Engineer: The binder covers an exposed strand and neighbouring loops on a bacterial cupin domain-containing protein.

The target is: METASGKGTLKGYVLDLAAIATIQPHAIVSRILLEGERGNVTLFAFDEGERLSEHSAPFDVLVQILDGKMEVRLKDVVHVLSGGEALVMPAAIPHALKALKATKMILTMIRS

The starting binder is: MELTETRKAKLKERFGDFLENVMGKKVDFDSPDYEFSIESAGEYELDTGELLEQFALVLYILDKNGNVLGRVIQIVNEREVEALDQ

Predicted starting complex, target first:
Amino acid sequence: METASGKGTLKGYVLDLAAIATIQPHAIVSRILLEGERGNVTLFAFDEGERLSEHSAPFDVLVQILDGKMEVRLKDVVHVLSGGEALVMPAAIPHALKALKATKMILTMIRS
Amino acid sequence: MELTETRKAKLKERFGDFLENVMGKKVDFDSPDYEFSIESAGEYELDTGELLEQFALVLYILDKNGNVLGRVIQIVNEREVEALDQ
């Protein structure tokens, strides 16, 4: 996996995050923007009503909403995030996500 | 694109990790409710004007009649598709 070939790398380019991954009917679309041993940064496009079921994971997760509306349950508290808002979901704490509208977001997952 | 047995095995691993760690689900990929595909996803224009060819790794979720209920899609580049052959 050499990055020196040029083609197929996103590094060093200005990215249009709204265009690089699009909302698809009845789908959750993802695109990894940056990946390393200690975590990743992944762009998501959720059709309205798509969700991530309640679970926990060994990562701290920063949820950043670019556009749309996302319901985030963190433990027993429900948060509603709109474009420009973010929430940090601590490692090992149960969480669930549901797109109330078609939503584009970035998840940054960091292994603590 | 060609979905070889080697590529299918790698997709099961890749989507299995994603479903468990991100979506909180465990799935039996041997079930007929799930099918993989590797599809062209067009091109993305970089800020230099250069075109980046994109592909979709698709997990289809099917009903008992084979109709598509939903999709989990990962957009990748050509090198990432070739990496499925390892």

What holds them together?

Analyst: The binder's third strand pairs with the target backbone at His26, Ile28 and Ser30. Its first helix rests against target Phe44, Leu52 and Met109, and its first strand meets the loop around target Tyr13. All structures and binding changes here are computed predictions, not observations.

Engineer: What happens with Val22→Ile, Leu52→Ala, Ile75→Leu and Arg79→Lys in the binder?

Analyst: That candidate scores far below the start. Ile22 loses target Phe44, and Ala52 and Lys79 give up faint contacts, although Leu75 adds target Ala21. No single substitution can be blamed.

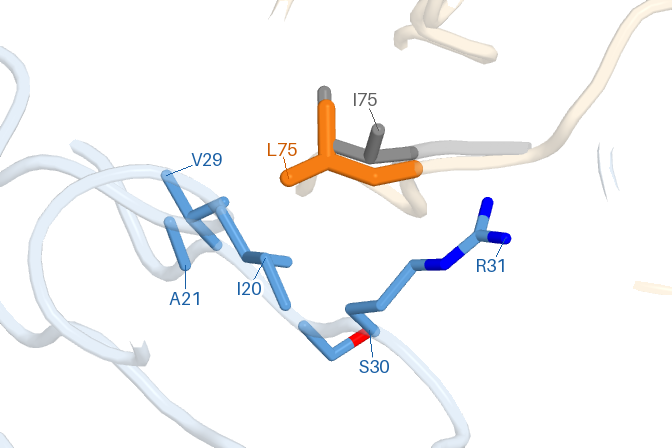
Ile75→Leu, with the old side chain gray, the new one orange, and target residues including Ala21, Val29 and Arg31 blue. Here and below, any dashes link polar atoms that lie close in one sampled model; only those that persist from model to model count as bonds in the text.

Engineer: And Gly24→Ala, in a loop?

Analyst: It is expected to hurt. Glycine's light touch on target Ser53, Glu54 and His55 disappears, and binder Val22 leaves target Phe44. The loop may need glycine's flexibility.

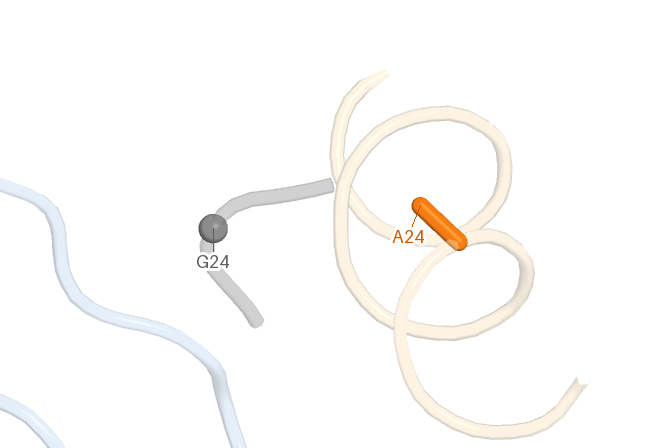
Gly24→Ala, with the old binder laid onto the new pose and no target residue close enough to draw.

Engineer: What about Glu20→Asn, in the first helix?

Analyst: It scores far below the start. Only a glancing contact with target His55 is lost, which doesn't explain the drop.

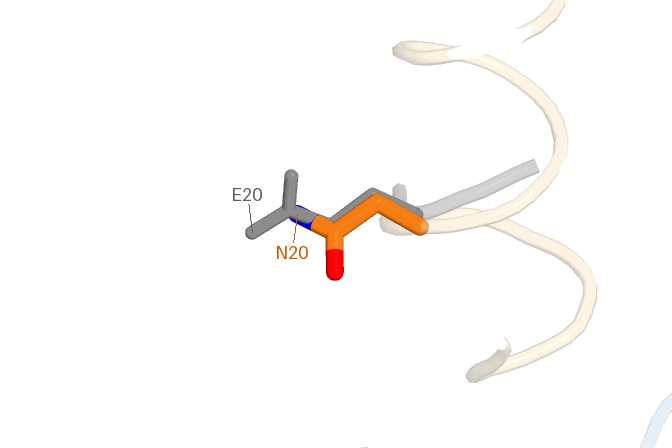
Glu20→Asn, with no target residue near enough to show.

Engineer: Phe18→Tyr with Leu46→Ser?

Analyst: The pair is expected to hurt badly. Phe18 sat against target Ser30 and Phe44, and Leu46 against target Tyr13, but this candidate cannot be placed reliably. Added polarity may disturb either patch.

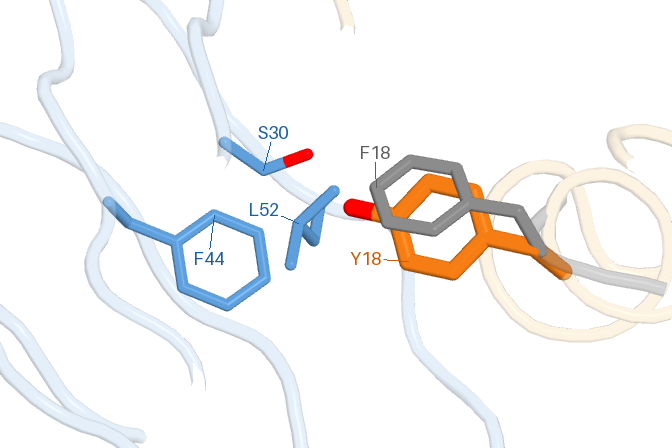
Phe18→Tyr with target Ser30, Phe44 and Leu52.

Engineer: How does Ile75→Gln fare, on the pairing strand?

Analyst: It scores far below the start. Glutamine keeps the backbone pairing and reaches target Ala21, but trades packing against target Arg31 for a backbone hydrogen bond. The site probably prefers a hydrophobic side chain.

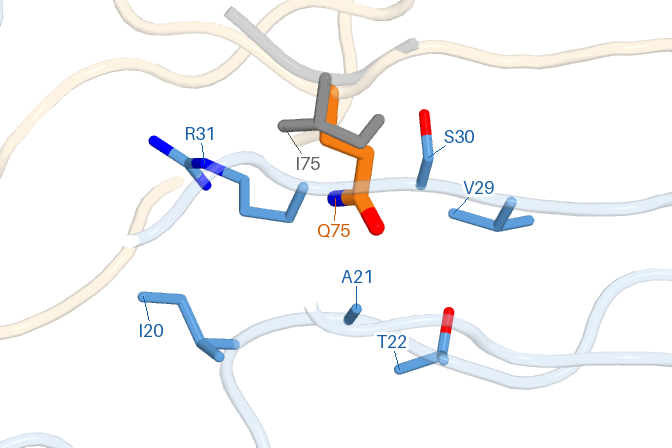
Ile75→Gln with target Ala21, Val29, Ser30 and Arg31.

Engineer: Arg14→Gln and Glu80→Asp, in the helices?

Analyst: They are expected to help, and this becomes the best design so far. Neither position holds a steady target contact before or after. Elsewhere a hydrogen bond to target Ser30 appears and one to Ser53 goes, leaving the gain unexplained.

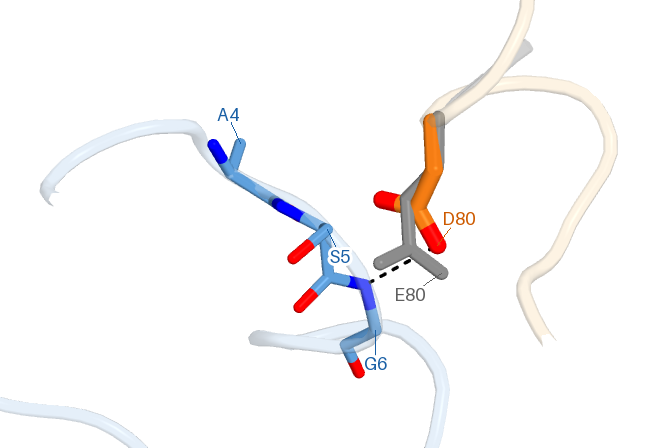
Glu80→Asp with target Ala4, Ser5 and Gly6.

Engineer: Building on that, Phe18→Leu and Gly24→Leu?

Analyst: This candidate scores below the best design so far. Leu24 gains packing against target His55, but Leu18 loses the ring's contacts with target Ser30, Thr42 and Phe44. Leucine may be too small to bridge them.

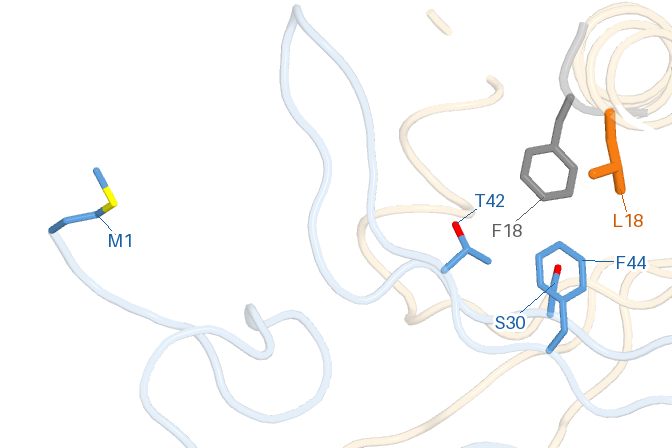
Phe18→Leu with target Ser30, Thr42 and Phe44.

Engineer: What of Gly24→Asp, Leu46→Asn, Thr48→Ala and Arg79→Lys?

Analyst: Together they are expected to hurt greatly. Positions 46 and 48 still meet target Tyr13, and Asp24 meets target His55, but the first helix loses packing on target Ile28, Ser30 and Met109. That loosening may matter, though its source is unclear.

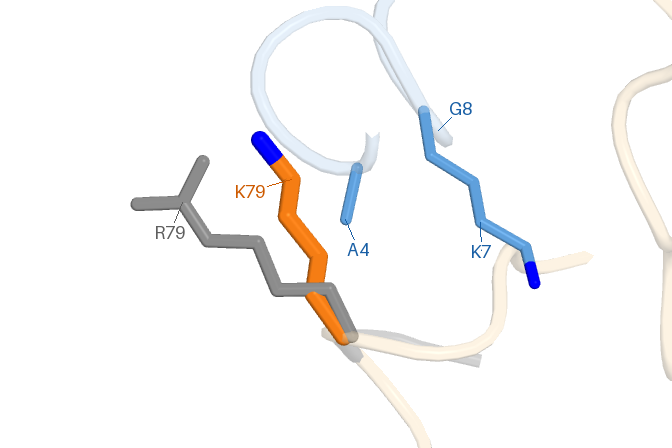
Arg79→Lys with target Ala4, Lys7 and Gly8.

Engineer: Leu46→Phe, Glu50→Lys, Gln74→Tyr and Asp80→Glu?

Analyst: The set scores below the best design so far. Lys50 and Glu80 form salt bridges with target Glu2 and Arg31, and the new rings reach target Leu10 and Ile32. However, binder Asp47 loses its hydrogen bond to target Val14, and binder Ile75 leaves target Val29, perhaps outweighing those gains.

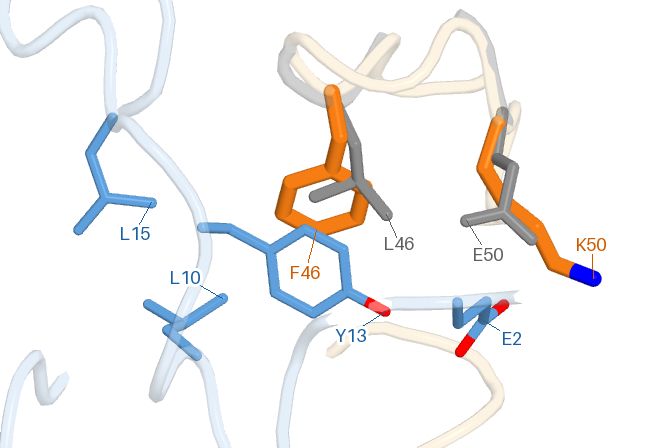
Leu46→Phe and Glu50→Lys with target Glu2, Leu10, Tyr13 and Leu15.

Engineer: Arg71→Asn, on the pairing strand?

Analyst: It is expected to hurt. The backbone pairing survives, but arginine's hydrogen bonds to target Gln24 and the Pro25 backbone vanish. Asparagine is presumably too short to make them.

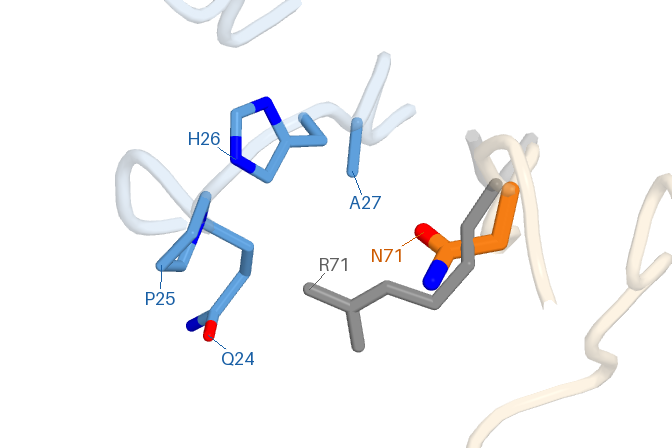
Arg71→Asn with target Gln24, Pro25, His26 and Ala27.

Engineer: And Tyr44→Lys, on the first strand?

Analyst: That scores below the best design so far. Tyrosine lies against target Ala19 and Ile20 and hydrogen-bonds to the target's Asp16 backbone. Lysine loses the bond and only grazes that surface, probably for lack of a broad ring.

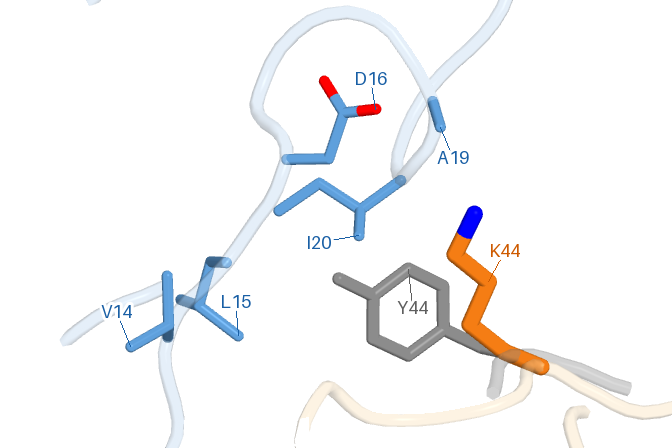
Tyr44→Lys with target Asp16, Ala19 and Ile20.

Engineer: Asn21→Tyr with Ser40→Asn?

Analyst: This scores about level with the best design so far and isn't kept. Position 21 trades target Phe59 for His55, Ala57 and Met109, while binder Val22 loses target His55 and Met109, so the changes may cancel. Position 40 stays off the interface.

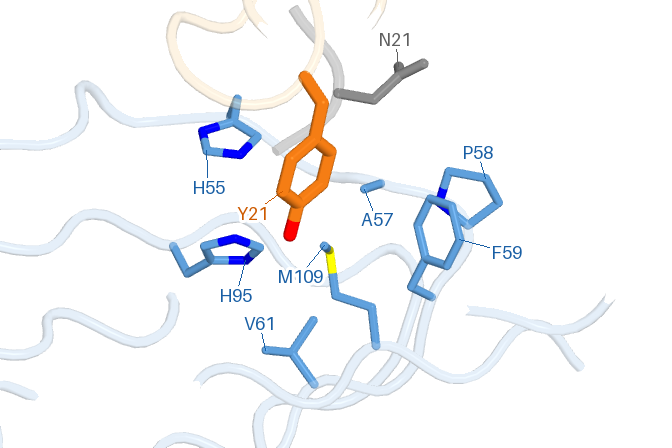
Asn21→Tyr with target His55, Ala57, Phe59 and Met109.

Engineer: How about Phe18→Ala and Arg71→Leu?

Analyst: They are expected to hurt. Ala18 loses the ring's packing, and leucine's side chain cannot hydrogen-bond to target Gln24 or Pro25. Both losses echo earlier candidates, but their shares can't be separated.

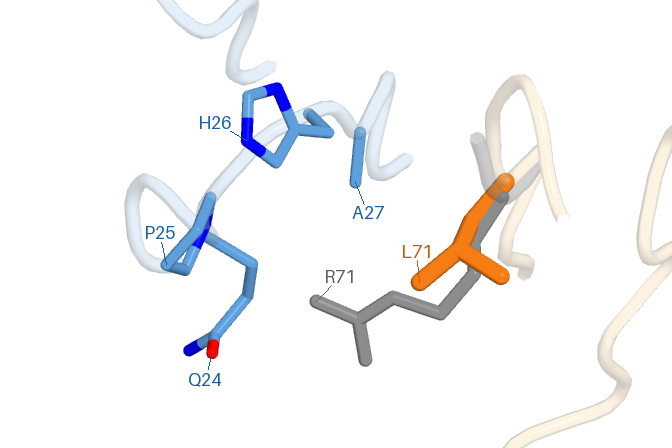
Arg71→Leu with target Gln24, Pro25, His26 and Ala27.

Engineer: Gly70→Lys, on the pairing strand?

Analyst: It scores above the best design so far and is carried forward. Glycine only brushed target His26, whereas lysine forms a salt bridge with target Glu50 and hydrogen-bonds to the target's Arg51 backbone. Its reach and positive charge seem to outweigh some lost packing by binder Val22 and Met23.

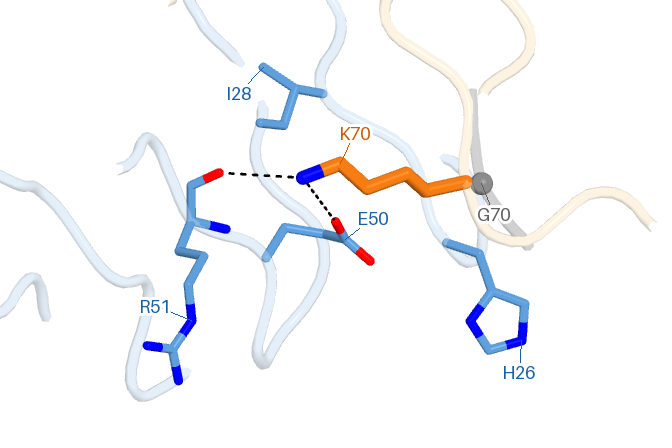
Gly70→Lys with target His26, Ile28, Glu50 and Arg51.

Engineer: Tyr44→Trp, Leu46→Thr, Leu52→Ile and Ile75→Val?

Analyst: This combination is expected to hurt. Trp44 spreads onto target Leu10, Tyr13 and Leu15 but loses the hydrogen bond to target Asp16, and binder Asp47 and Thr48 come off target Tyr13. Thr46 and Val75 keep their contacts, and Ile52 meets target Gly8. The bulkier ring may displace its neighbours, though it isn't tested alone.

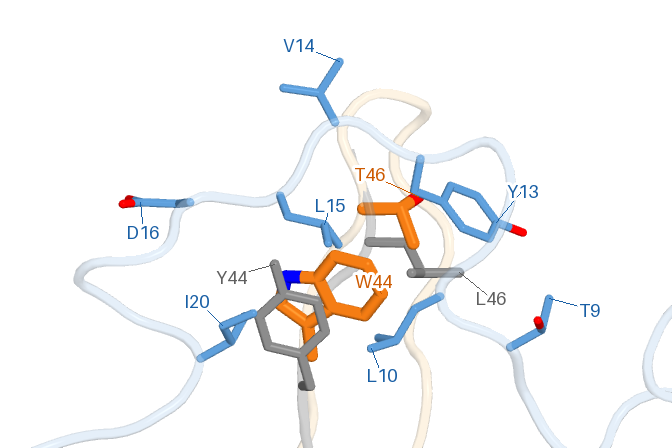
Tyr44→Trp and Leu46→Thr with target Leu10, Tyr13, Leu15, Asp16 and Ile20.

Engineer: Lys25→Met, Asn65→Gln, Asn77→Ser and Glu82→Ala?

Analyst: These are expected to help, and all are kept. Ser77 loses a hydrogen bond to target Thr9, and the others make no steady contact. The benefit may be indirect, since binder Val22 regains target Met109 and binder Met23 settles against target Ile28 and Phe44.

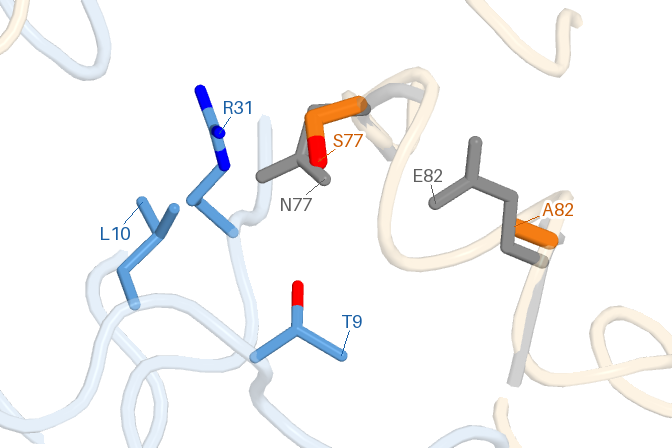
Asn77→Ser and Glu82→Ala with target Thr9, Leu10 and Arg31.

Engineer: What about Asp47→Tyr and Ile75→Leu?

Analyst: They are expected to make little difference and aren't adopted. Tyr47 loses target Tyr13 and the hydrogen bond to target Val14, while Leu75 adds target Ala21 and Val29, possibly compensating.

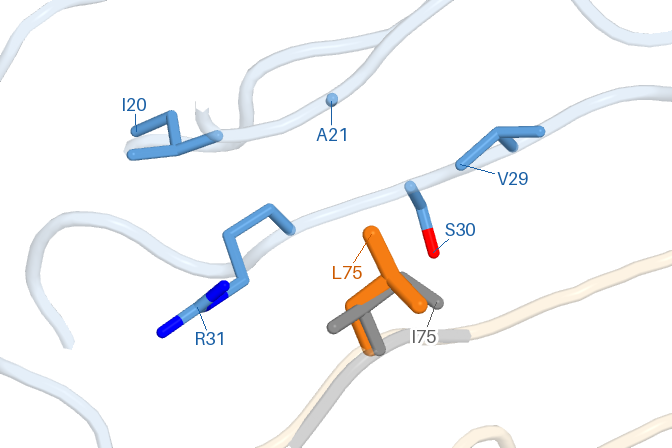
Ile75→Leu with target Ala21, Val29, Ser30 and Arg31.

Engineer: Which design comes out best overall?

Analyst: The one carrying Arg14→Gln, Lys25→Met, Asn65→Gln, Gly70→Lys, Asn77→Ser, Glu80→Asp and Glu82→Ala. It scores far above the start, with a confidently predicted interface.

Its sequence is: MELTETRKAKLKEQFGDFLENVMGMKVDFDSPDYEFSIESAGEYELDTGELLEQFALVLYILDKQGNVLKRVIQIVSERDVAALDQ

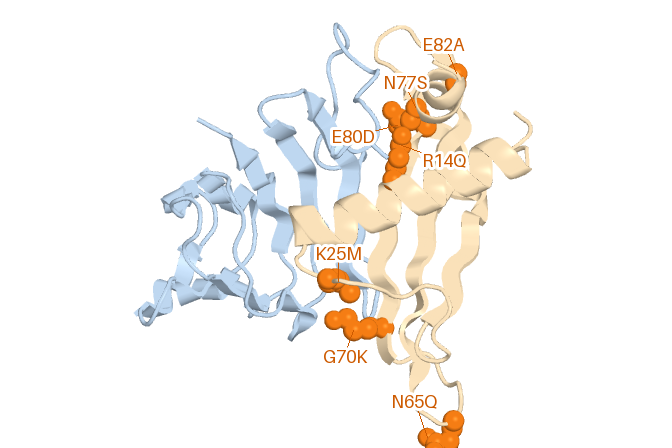
The final complex, with the target pale blue, the binder pale orange and side chains that differ from the start as orange spheres.

Engineer: So what does this target want from a binder?

Analyst: The predictions favor a strand paired with the target backbone through binder positions 71, 73 and 75. Along it, they favor lysine at 70 facing target Glu50, arginine at 71 for its long hydrogen-bonding reach, and hydrophobic side chains at 73 and 75.

On the binder's helix, they favor Phe18, Val22 and Met23 covering the nonpolar patch around target Phe44. At the target loop from Tyr13 to Ile20, they favor binder Tyr44 and Asp47, which combine packing with hydrogen bonds to the target backbone, with Leu46 alongside.

They disfavor glutamine at binder position 75, lysine at 44, asparagine at 20, a shorter side chain at 71 and replacing Gly24. Replacing Phe18 or Leu46 also looks unfavorable, though that rests on combined substitutions. New contacts gained at the cost of the hydrogen bonds to that target loop bring no predicted improvement.